Scientist: How does a small helical binder grip a surface of arginines, lysines and exposed backbone, where polar groups are already well served by water? That is the problem at this site on an EVE domain-containing protein from Paenibacillaceae.

The target is: MSGSNYLFITKPTTWERLVKDPNKFWPVNARNSRTLSGLEKGNEIIIYLTQKSVIAGIAEVTEELKGTNKPFIIAGDIYEYYLTMNYKFILDKNHLIPMKSVLNELDITKGLKNWGAGFQRSNRRLSDSDFRLLKEKIINNFEKQSTEGTTD

The starting binder is: MTEEELRQQLYEYVMPYAAGDEDLQIILIAEFLLKIGDTSERAKELAARLFGFEEEEIEEVIELIRAN

The predicted pose of the binder on its target:
């Protein structure tokens, strides 16, 4: 399993704020800073949204993890670090990928009854095959989204 | 114990007490595997996959518990 293939897990409302942030900072707490310190510029990350249980897009790291002396405070939680992102593919509400549509295709979920237990951390490593499969589906839906907007 | 039985027992041991608390989750996973006497690669892989950890993370906690 590649050390650079990650799924980031966040709430829909947080996702909206992250995308609109002109700085494109992705806050990271101290616990996860060790796990994510190996991410480098150019690494791609798949975005998963809780509550709706959907795959929402792909981000690309544009600057490695950095600490801040002005921590982010989100819902009472403190984030002393951040990644900087370029959101390469953002799926609109009509082209989000339901997690249930891919459960039986992914190494991380196939055969699991209680698959949701594995989506309670803020991030999760993906196998190369899971990453490629999800990336392909995201790109396909993004192309449909772009084409439909052009021709409709 | 079958894989499905192990997954269900792990889920029942961990989630009622540690939902949303990944540090407690991995401690309880390691504790459960030690309790049932099954710290095999199979058991660690099943646990890691269910809860979204790496097998190495689970092994490290198992070794910490054994050292105490």
């Amino acid at each position: 399993m590649s050390g650079s293939n990650y799924l980031f897990i966040t709430k829909p409302t947080t996702w909206e704020r992250l995308v609109k942030d002109p700085n494109k900072f992705w806050p990271v707490n101290a616990r996860n800073s060790r796990t994510l310190s190996g991410l480098e510029k150019g690494n791609e990350i798949i975005i998963y949204l809780t509550q709706k249980s959907v795959i929402a897009g792909i981000a690309e790291v544009t600057e490695e993890l950095k600490g801040t002396n002005k921590p982010f405070i989100i819902a009472g939680d403190i984030y002393e670090y951040y990644l900087t992102m370029n959101y390469k593919f953002i799926l609109d509400k009509n082209h989000l990928i339901p997690m249930k549509s891919v459960l039986n295709e992914l190494d991380i979920t196939k055969g699991l009854k209680n698959w949701g237990a594995g989506f309670q951390r803020s991030n999760r490593r993906l196998s190369d095959s899971d990453f490629r499969l999800l990336k392909e589906k995201i790109i396909n839906n993004f192309e449909k989204q772009s084409t439909e907007g052009t021709t409709d | 114990m079958t894989e499905e039985e192990l997954r269900q027992q792990l889920y029942e041991y961990v989630m009622p007490y540690a939902a949303g608390d990944e540090d407690l989750q991995i401690i309880l996973i390691a504790e459960f595997l030690l309790k049932i006497g099954d710290t095999s690669e199979r058991a660690k892989e099943l646990a890691a996959r269910l809860f979204g950890f790496e097998e190495e993370e689970i092994e490290e906690v198992i070794e910490l518990i054994r050292a105490n």

Colleague: Every structure and outcome here is a model prediction, so experiments might tell a different story. At the start, binder R7 and Y11 lie along the target's L112–A117 stretch, while binder R49, L50 and G52 hydrogen-bond through backbone groups. Binder acids pair with target R31, R121 and R125.

Scientist: What happens with A19→P and E55→P in the binder?

Colleague: The design ranks higher and becomes the running best. Loop position 19 only grazes target Q120 either way, and position 55, in helix 4, makes no lasting contact. The prolines may stiffen the binder, but contacts don't explain the gain.

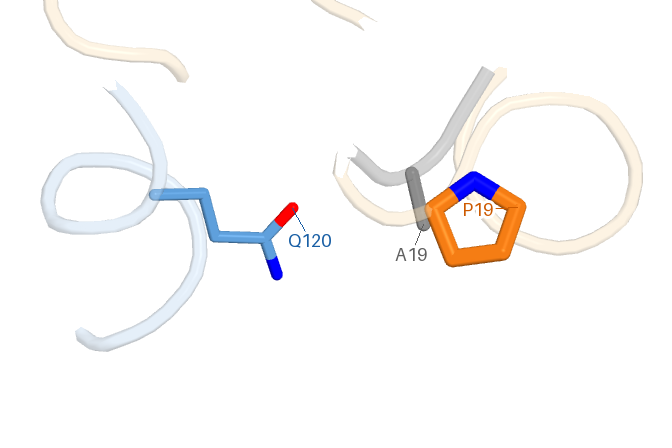
A19→P near target Q120, with the old side chain gray, the new one orange and target residues blue. These views use one predicted model apiece and draw its polar contacts as dashes; a bond that most other predictions lack is treated as absent in the text.

Scientist: And E4→D with G52→Q?

Colleague: They are predicted to destabilize the complex greatly. Binder E4 had a salt bridge to target K113, and the G52 backbone bonded to target R121. The variant has no reliable placement, so the cause is unclear.

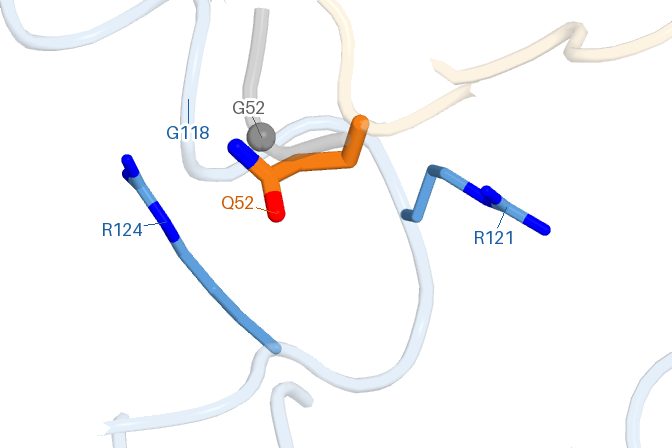
G52→Q with target G118, R121 and R124.

Scientist: What about R7→E and A43→S?

Colleague: The predicted effect is positive, and both join the running best. Like arginine, E7 touches target L112 and K113 and bonds to N114, but it adds hydrogen bonds to the K113 and N114 backbone. Binder Q8 also gains a bond to N114. A carboxylate plausibly suits these backbone NH groups, though S43, away from the target, could contribute.

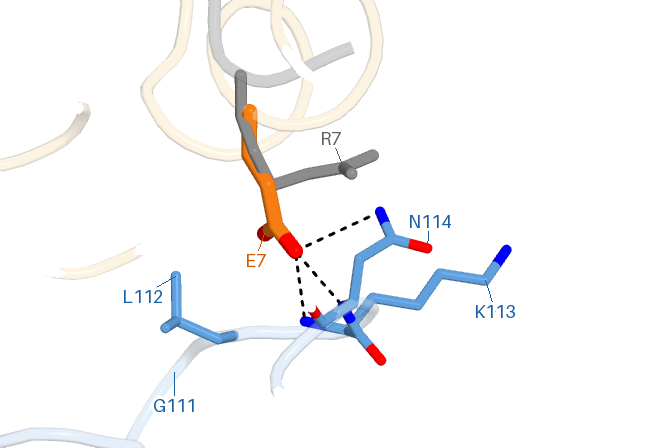
R7→E with target L112, K113 and N114.

Scientist: How do M15→T and R49→F fare?

Colleague: That design ranks far lower. Position 15 stays marginal. Binder R49 hydrogen-bonded to the backbone of target D107 and K110 while lying against I108 and L112. Phenylalanine keeps the packing but cannot donate those bonds, a likely cost.

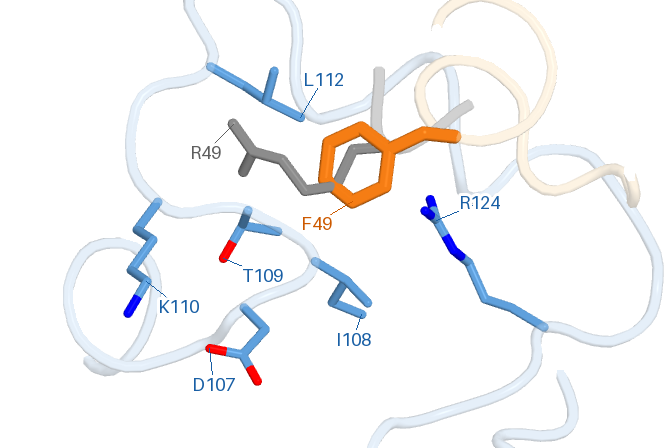
R49→F with target D107, I108, K110 and L112.

Scientist: Suppose we combine E7→S, R49→Y and E54→D?

Colleague: The design is predicted to bind much more weakly. S7 gives up the target's L112–N114 loop, and Y49 bonds to the target backbone at K110 but not D107. D54 gains a salt bridge with target R125, apparently too little compensation.

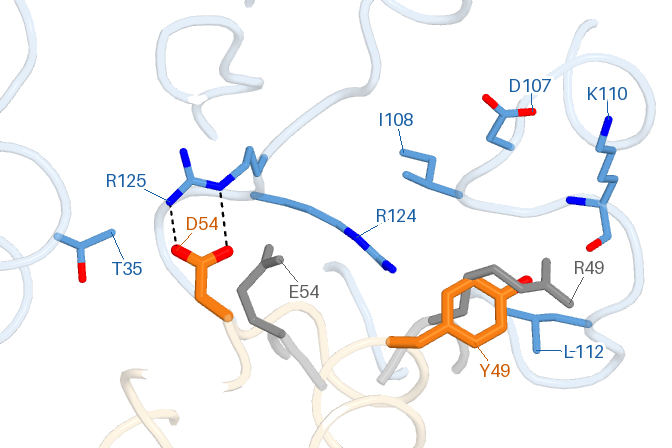
R49→Y and E54→D with target D107, K110 and R125.

Scientist: What do G52→D and F53→K do?

Colleague: Their predicted effect is negative. D52 trades glycine's backbone bond to target R121 for a salt bridge with R124. K53 loses phenylalanine's contact with R121, perhaps through charge repulsion, and two salt bridges elsewhere disappear.

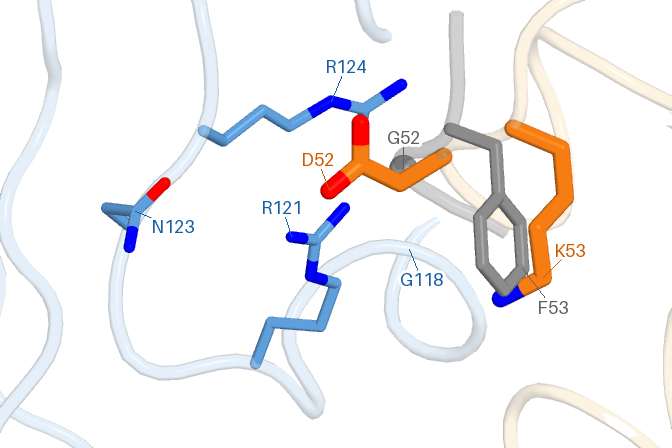
G52→D and F53→K with target G118, R121 and R124.

Scientist: And Y11→N with R49→S?

Colleague: The design ranks far lower, with no trustworthy bound arrangement. Binder Y11 covered target N114 and A117, and R49 reached the backbone of target D107 and K110. The smaller side chains may support neither patch.

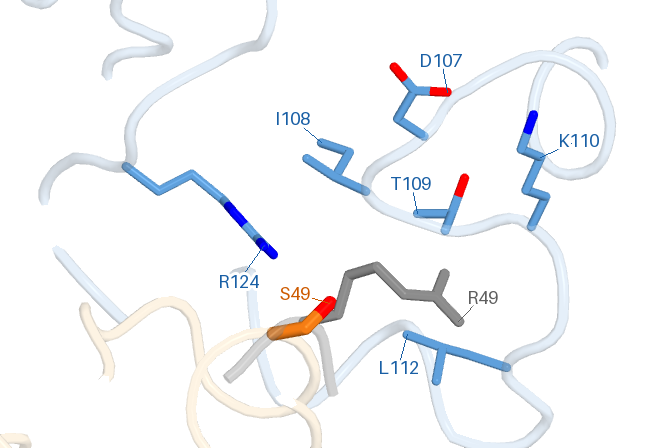
R49→S with target D107, I108, K110 and L112.

Scientist: What comes of E7→D, Q8→S and R49→N?

Colleague: They are predicted to destabilize the complex. D7 keeps glutamate's hydrogen bonds but loses target L112, while S8 drops the bond to N114. N49 holds target D107 and I108 but not K110 or L112. All three are shorter, so reach may matter.

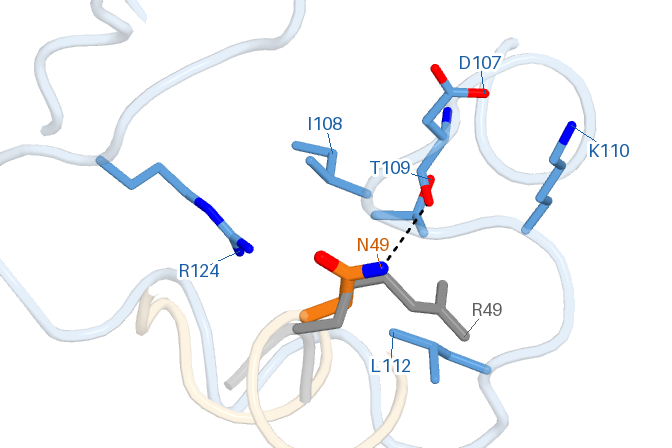
R49→N with target D107, I108, K110 and L112.

Scientist: How about Q8→L and G52→N?

Colleague: The ranking is essentially unchanged, and the running best stands. L8 loses the bond to target N114. N52 keeps the backbone bond to target R121, touches G118 and R124, and bonds to the N123 backbone. Gains and losses may cancel.

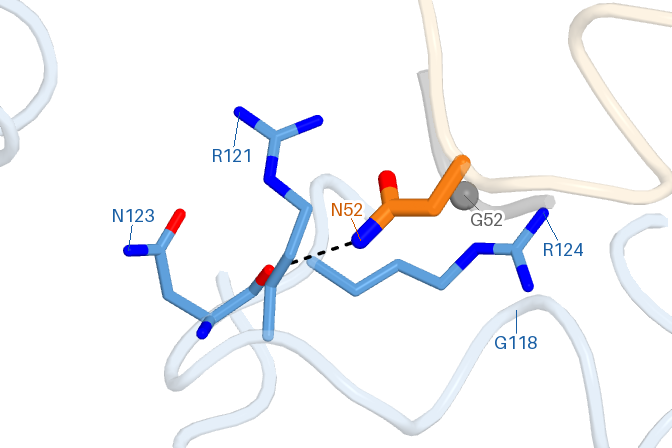
G52→N with target G118, R121, N123 and R124.

Scientist: What about E7→H and M15→G?

Colleague: The predicted effect is strongly negative. H7 touches target L112 but makes none of glutamate's hydrogen bonds. G15 loses only faint contacts with target A117 and Q120, though glycine could also loosen helix 1.

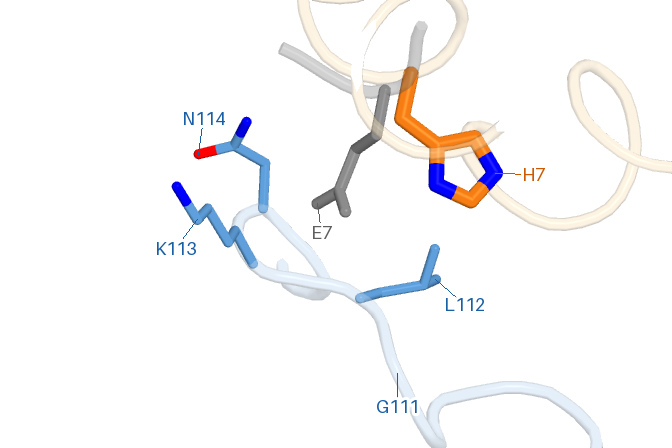
E7→H with target L112, K113 and N114.

Scientist: And R49→W with L50→T?

Colleague: Much weaker binding is predicted. W49 keeps target I108 but loses L112 and the bonds to D107 and K110. T50 retains its backbone bond to target G118 without leucine's packing against L112 and N114. Backbone pairing alone seems insufficient.

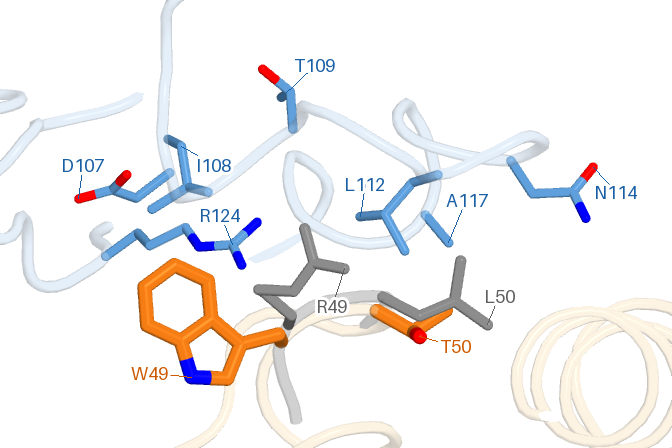
R49→W and L50→T with target D107, I108, L112 and N114.

Scientist: What follows from L50→Y and G52→E?

Colleague: The design ranks far lower and cannot be placed with confidence. Binder L50 and G52 bonded through their backbones to target G118 and R121. Larger side chains might crowd that close approach.

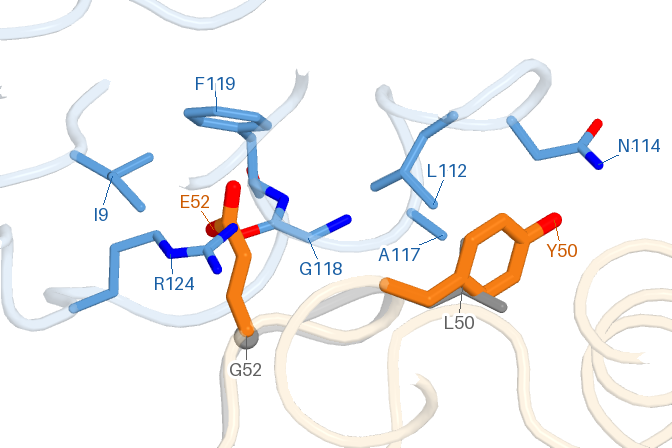
L50→Y and G52→E laid onto the earlier design's pose, with target L112, N114, G118 and R124.

Scientist: How do Q25→Y and F53→Q compare?

Colleague: They rank lower. Position 25 still just brushes target Q120, and Q53 adds a hydrogen bond to target R121 while staying against it. Elsewhere, binder G20 loses its bond to Q120 and L50 leaves target L112, which may outweigh that.

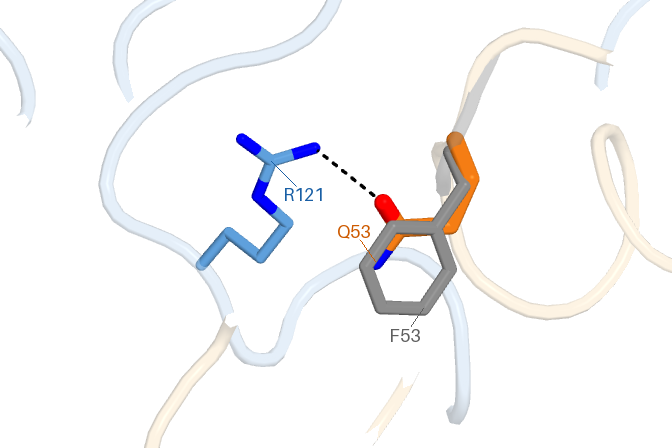
F53→Q with target R121.

Scientist: What about E4→A, I29→S and E45→R?

Colleague: They are predicted to stabilize the complex, and all three enter the running best. None of these positions holds the target before or after, and binder F53 and E57 even lose contacts with target R121. The interface doesn't explain this; the binder's fold or charge might.

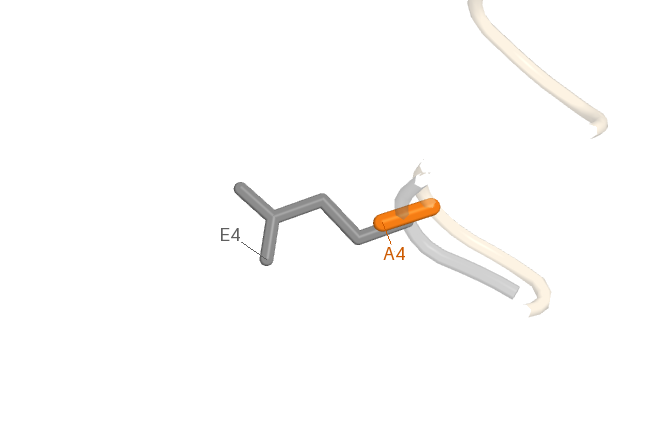
E4→A, with no target residue close enough to draw.

Scientist: And L46→F with G52→R?

Colleague: The predicted effect is strongly negative, and no dependable pose emerges. Binder L46 only skimmed target L112, while G52 bonded to R121. Added bulk, or another positive charge beside the target's arginines, could be responsible.

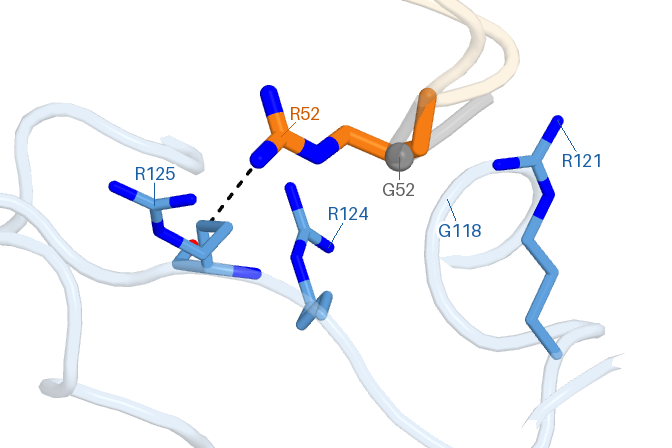
G52→R with target G118, R121, R124 and R125.

Scientist: What do L50→Y and F51→Y give?

Colleague: A design that ranks far lower. Y50 keeps leucine's contacts, adds target L112 and bonds to N114, while Y51 still touches target A117. But binder E7 and Q8 each lose a bond to N114, and Y11 leaves A117. The larger ring at 50 may displace helix 1.

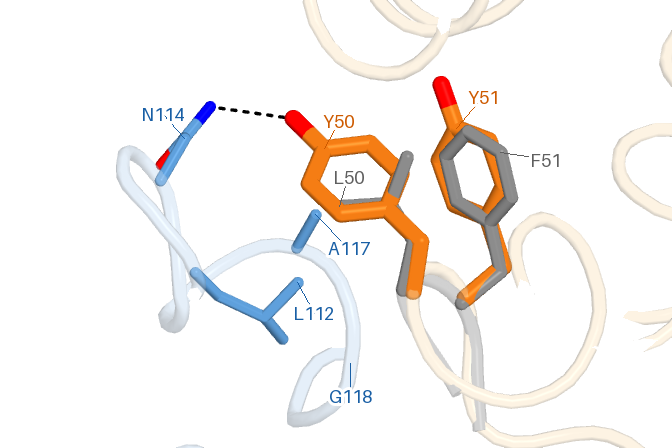
L50→Y and F51→Y with target L112, N114, A117 and G118.

Scientist: How about E7→D, A48→L and L50→Y?

Colleague: They are predicted to destabilize the complex severely, leaving its arrangement uncertain. Binder E7 and L50 both met target N114, while A48 lay just beside R124. Tyrosine at 50 again accompanies a large drop, but never appears alone.

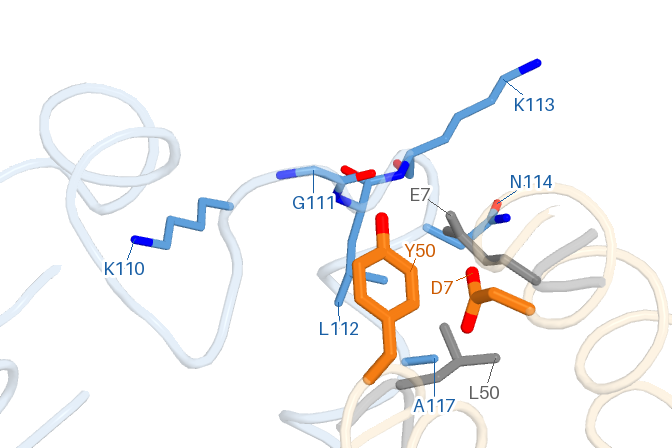
E7→D and L50→Y laid onto the earlier design's pose, with target L112, K113, N114 and A117.

Scientist: And E7→Y with L50→I?

Colleague: The design is predicted to bind far more weakly. Y7 keeps the bonds to the target backbone but loses K113 packing and the additional N114 bond. I50 keeps its bond to target G118 but leaves N114 and A117, suggesting that leucine's shape matters.

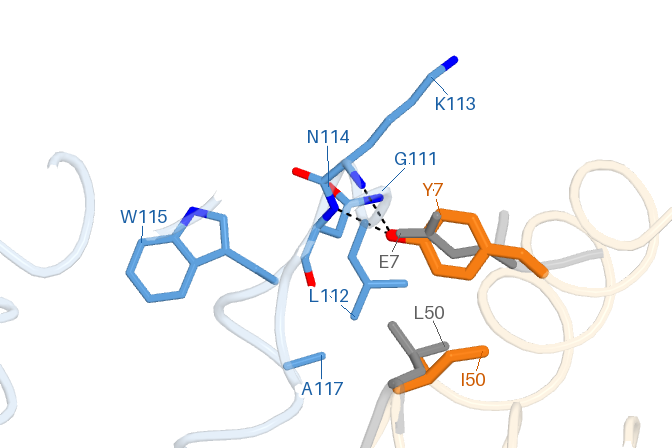
E7→Y and L50→I with target L112, K113, N114 and A117.

Scientist: What happens with P19→Q and F53→H?

Colleague: The design ranks lower. H53 turns a faint contact with target R121 into a hydrogen bond, and Q19 stays marginal to Q120. Binder G20 loses its bond to Q120, perhaps because the loop is less constrained.

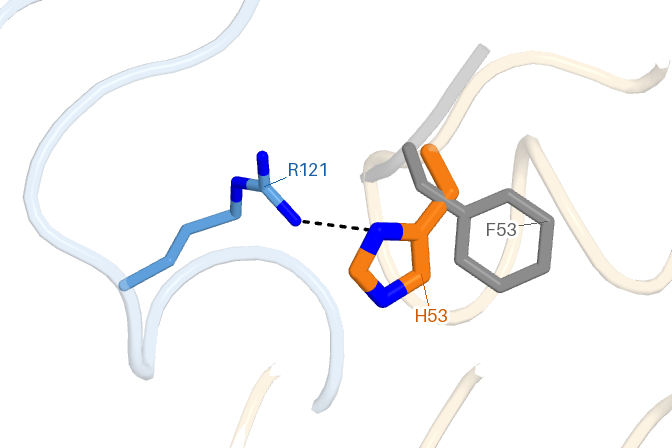
F53→H with target R121.

Scientist: Which design comes out best overall?

Colleague: The one carrying E4→A, R7→E, A19→P, I29→S, A43→S, E45→R and E55→P. It ranks far above the start, with a confidently predicted interface.

Its sequence is: MTEAELEQQLYEYVMPYAPGDEDLQIILSAEFLLKIGDTSERSKRLAARLFGFEPEEIEEVIELIRAN

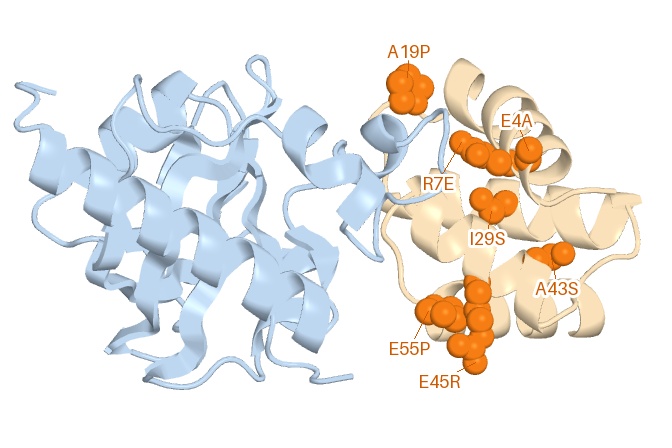
The final complex, with the target pale blue, the binder pale orange and side chains that differ from the start as orange spheres.

Scientist: So what does this target want from a binder?

Colleague: The predictions favor glutamate at binder position 7, bonding to the target's K113–N114 backbone, supported by Q8 and Y11. They favor arginine at 49, which lies against target I108 and L112 while bonding to the D107 and K110 backbone. Leucine at 50 and F51 cover target A117, and the backbones of binder G20, L50 and G52 meet target Q120, G118 and R121. Binder acids at 22, 23 and 54 complement target R31, R121 and R125.

Since substitutions come in groups, individual credit is tentative. Still, the predictions argue against replacing E7, R49 or L50, and against long side chains at 52, where glycine is favored and asparagine appears tolerated. Above all, avoid gaining a new polar contact at the expense of those already holding the site.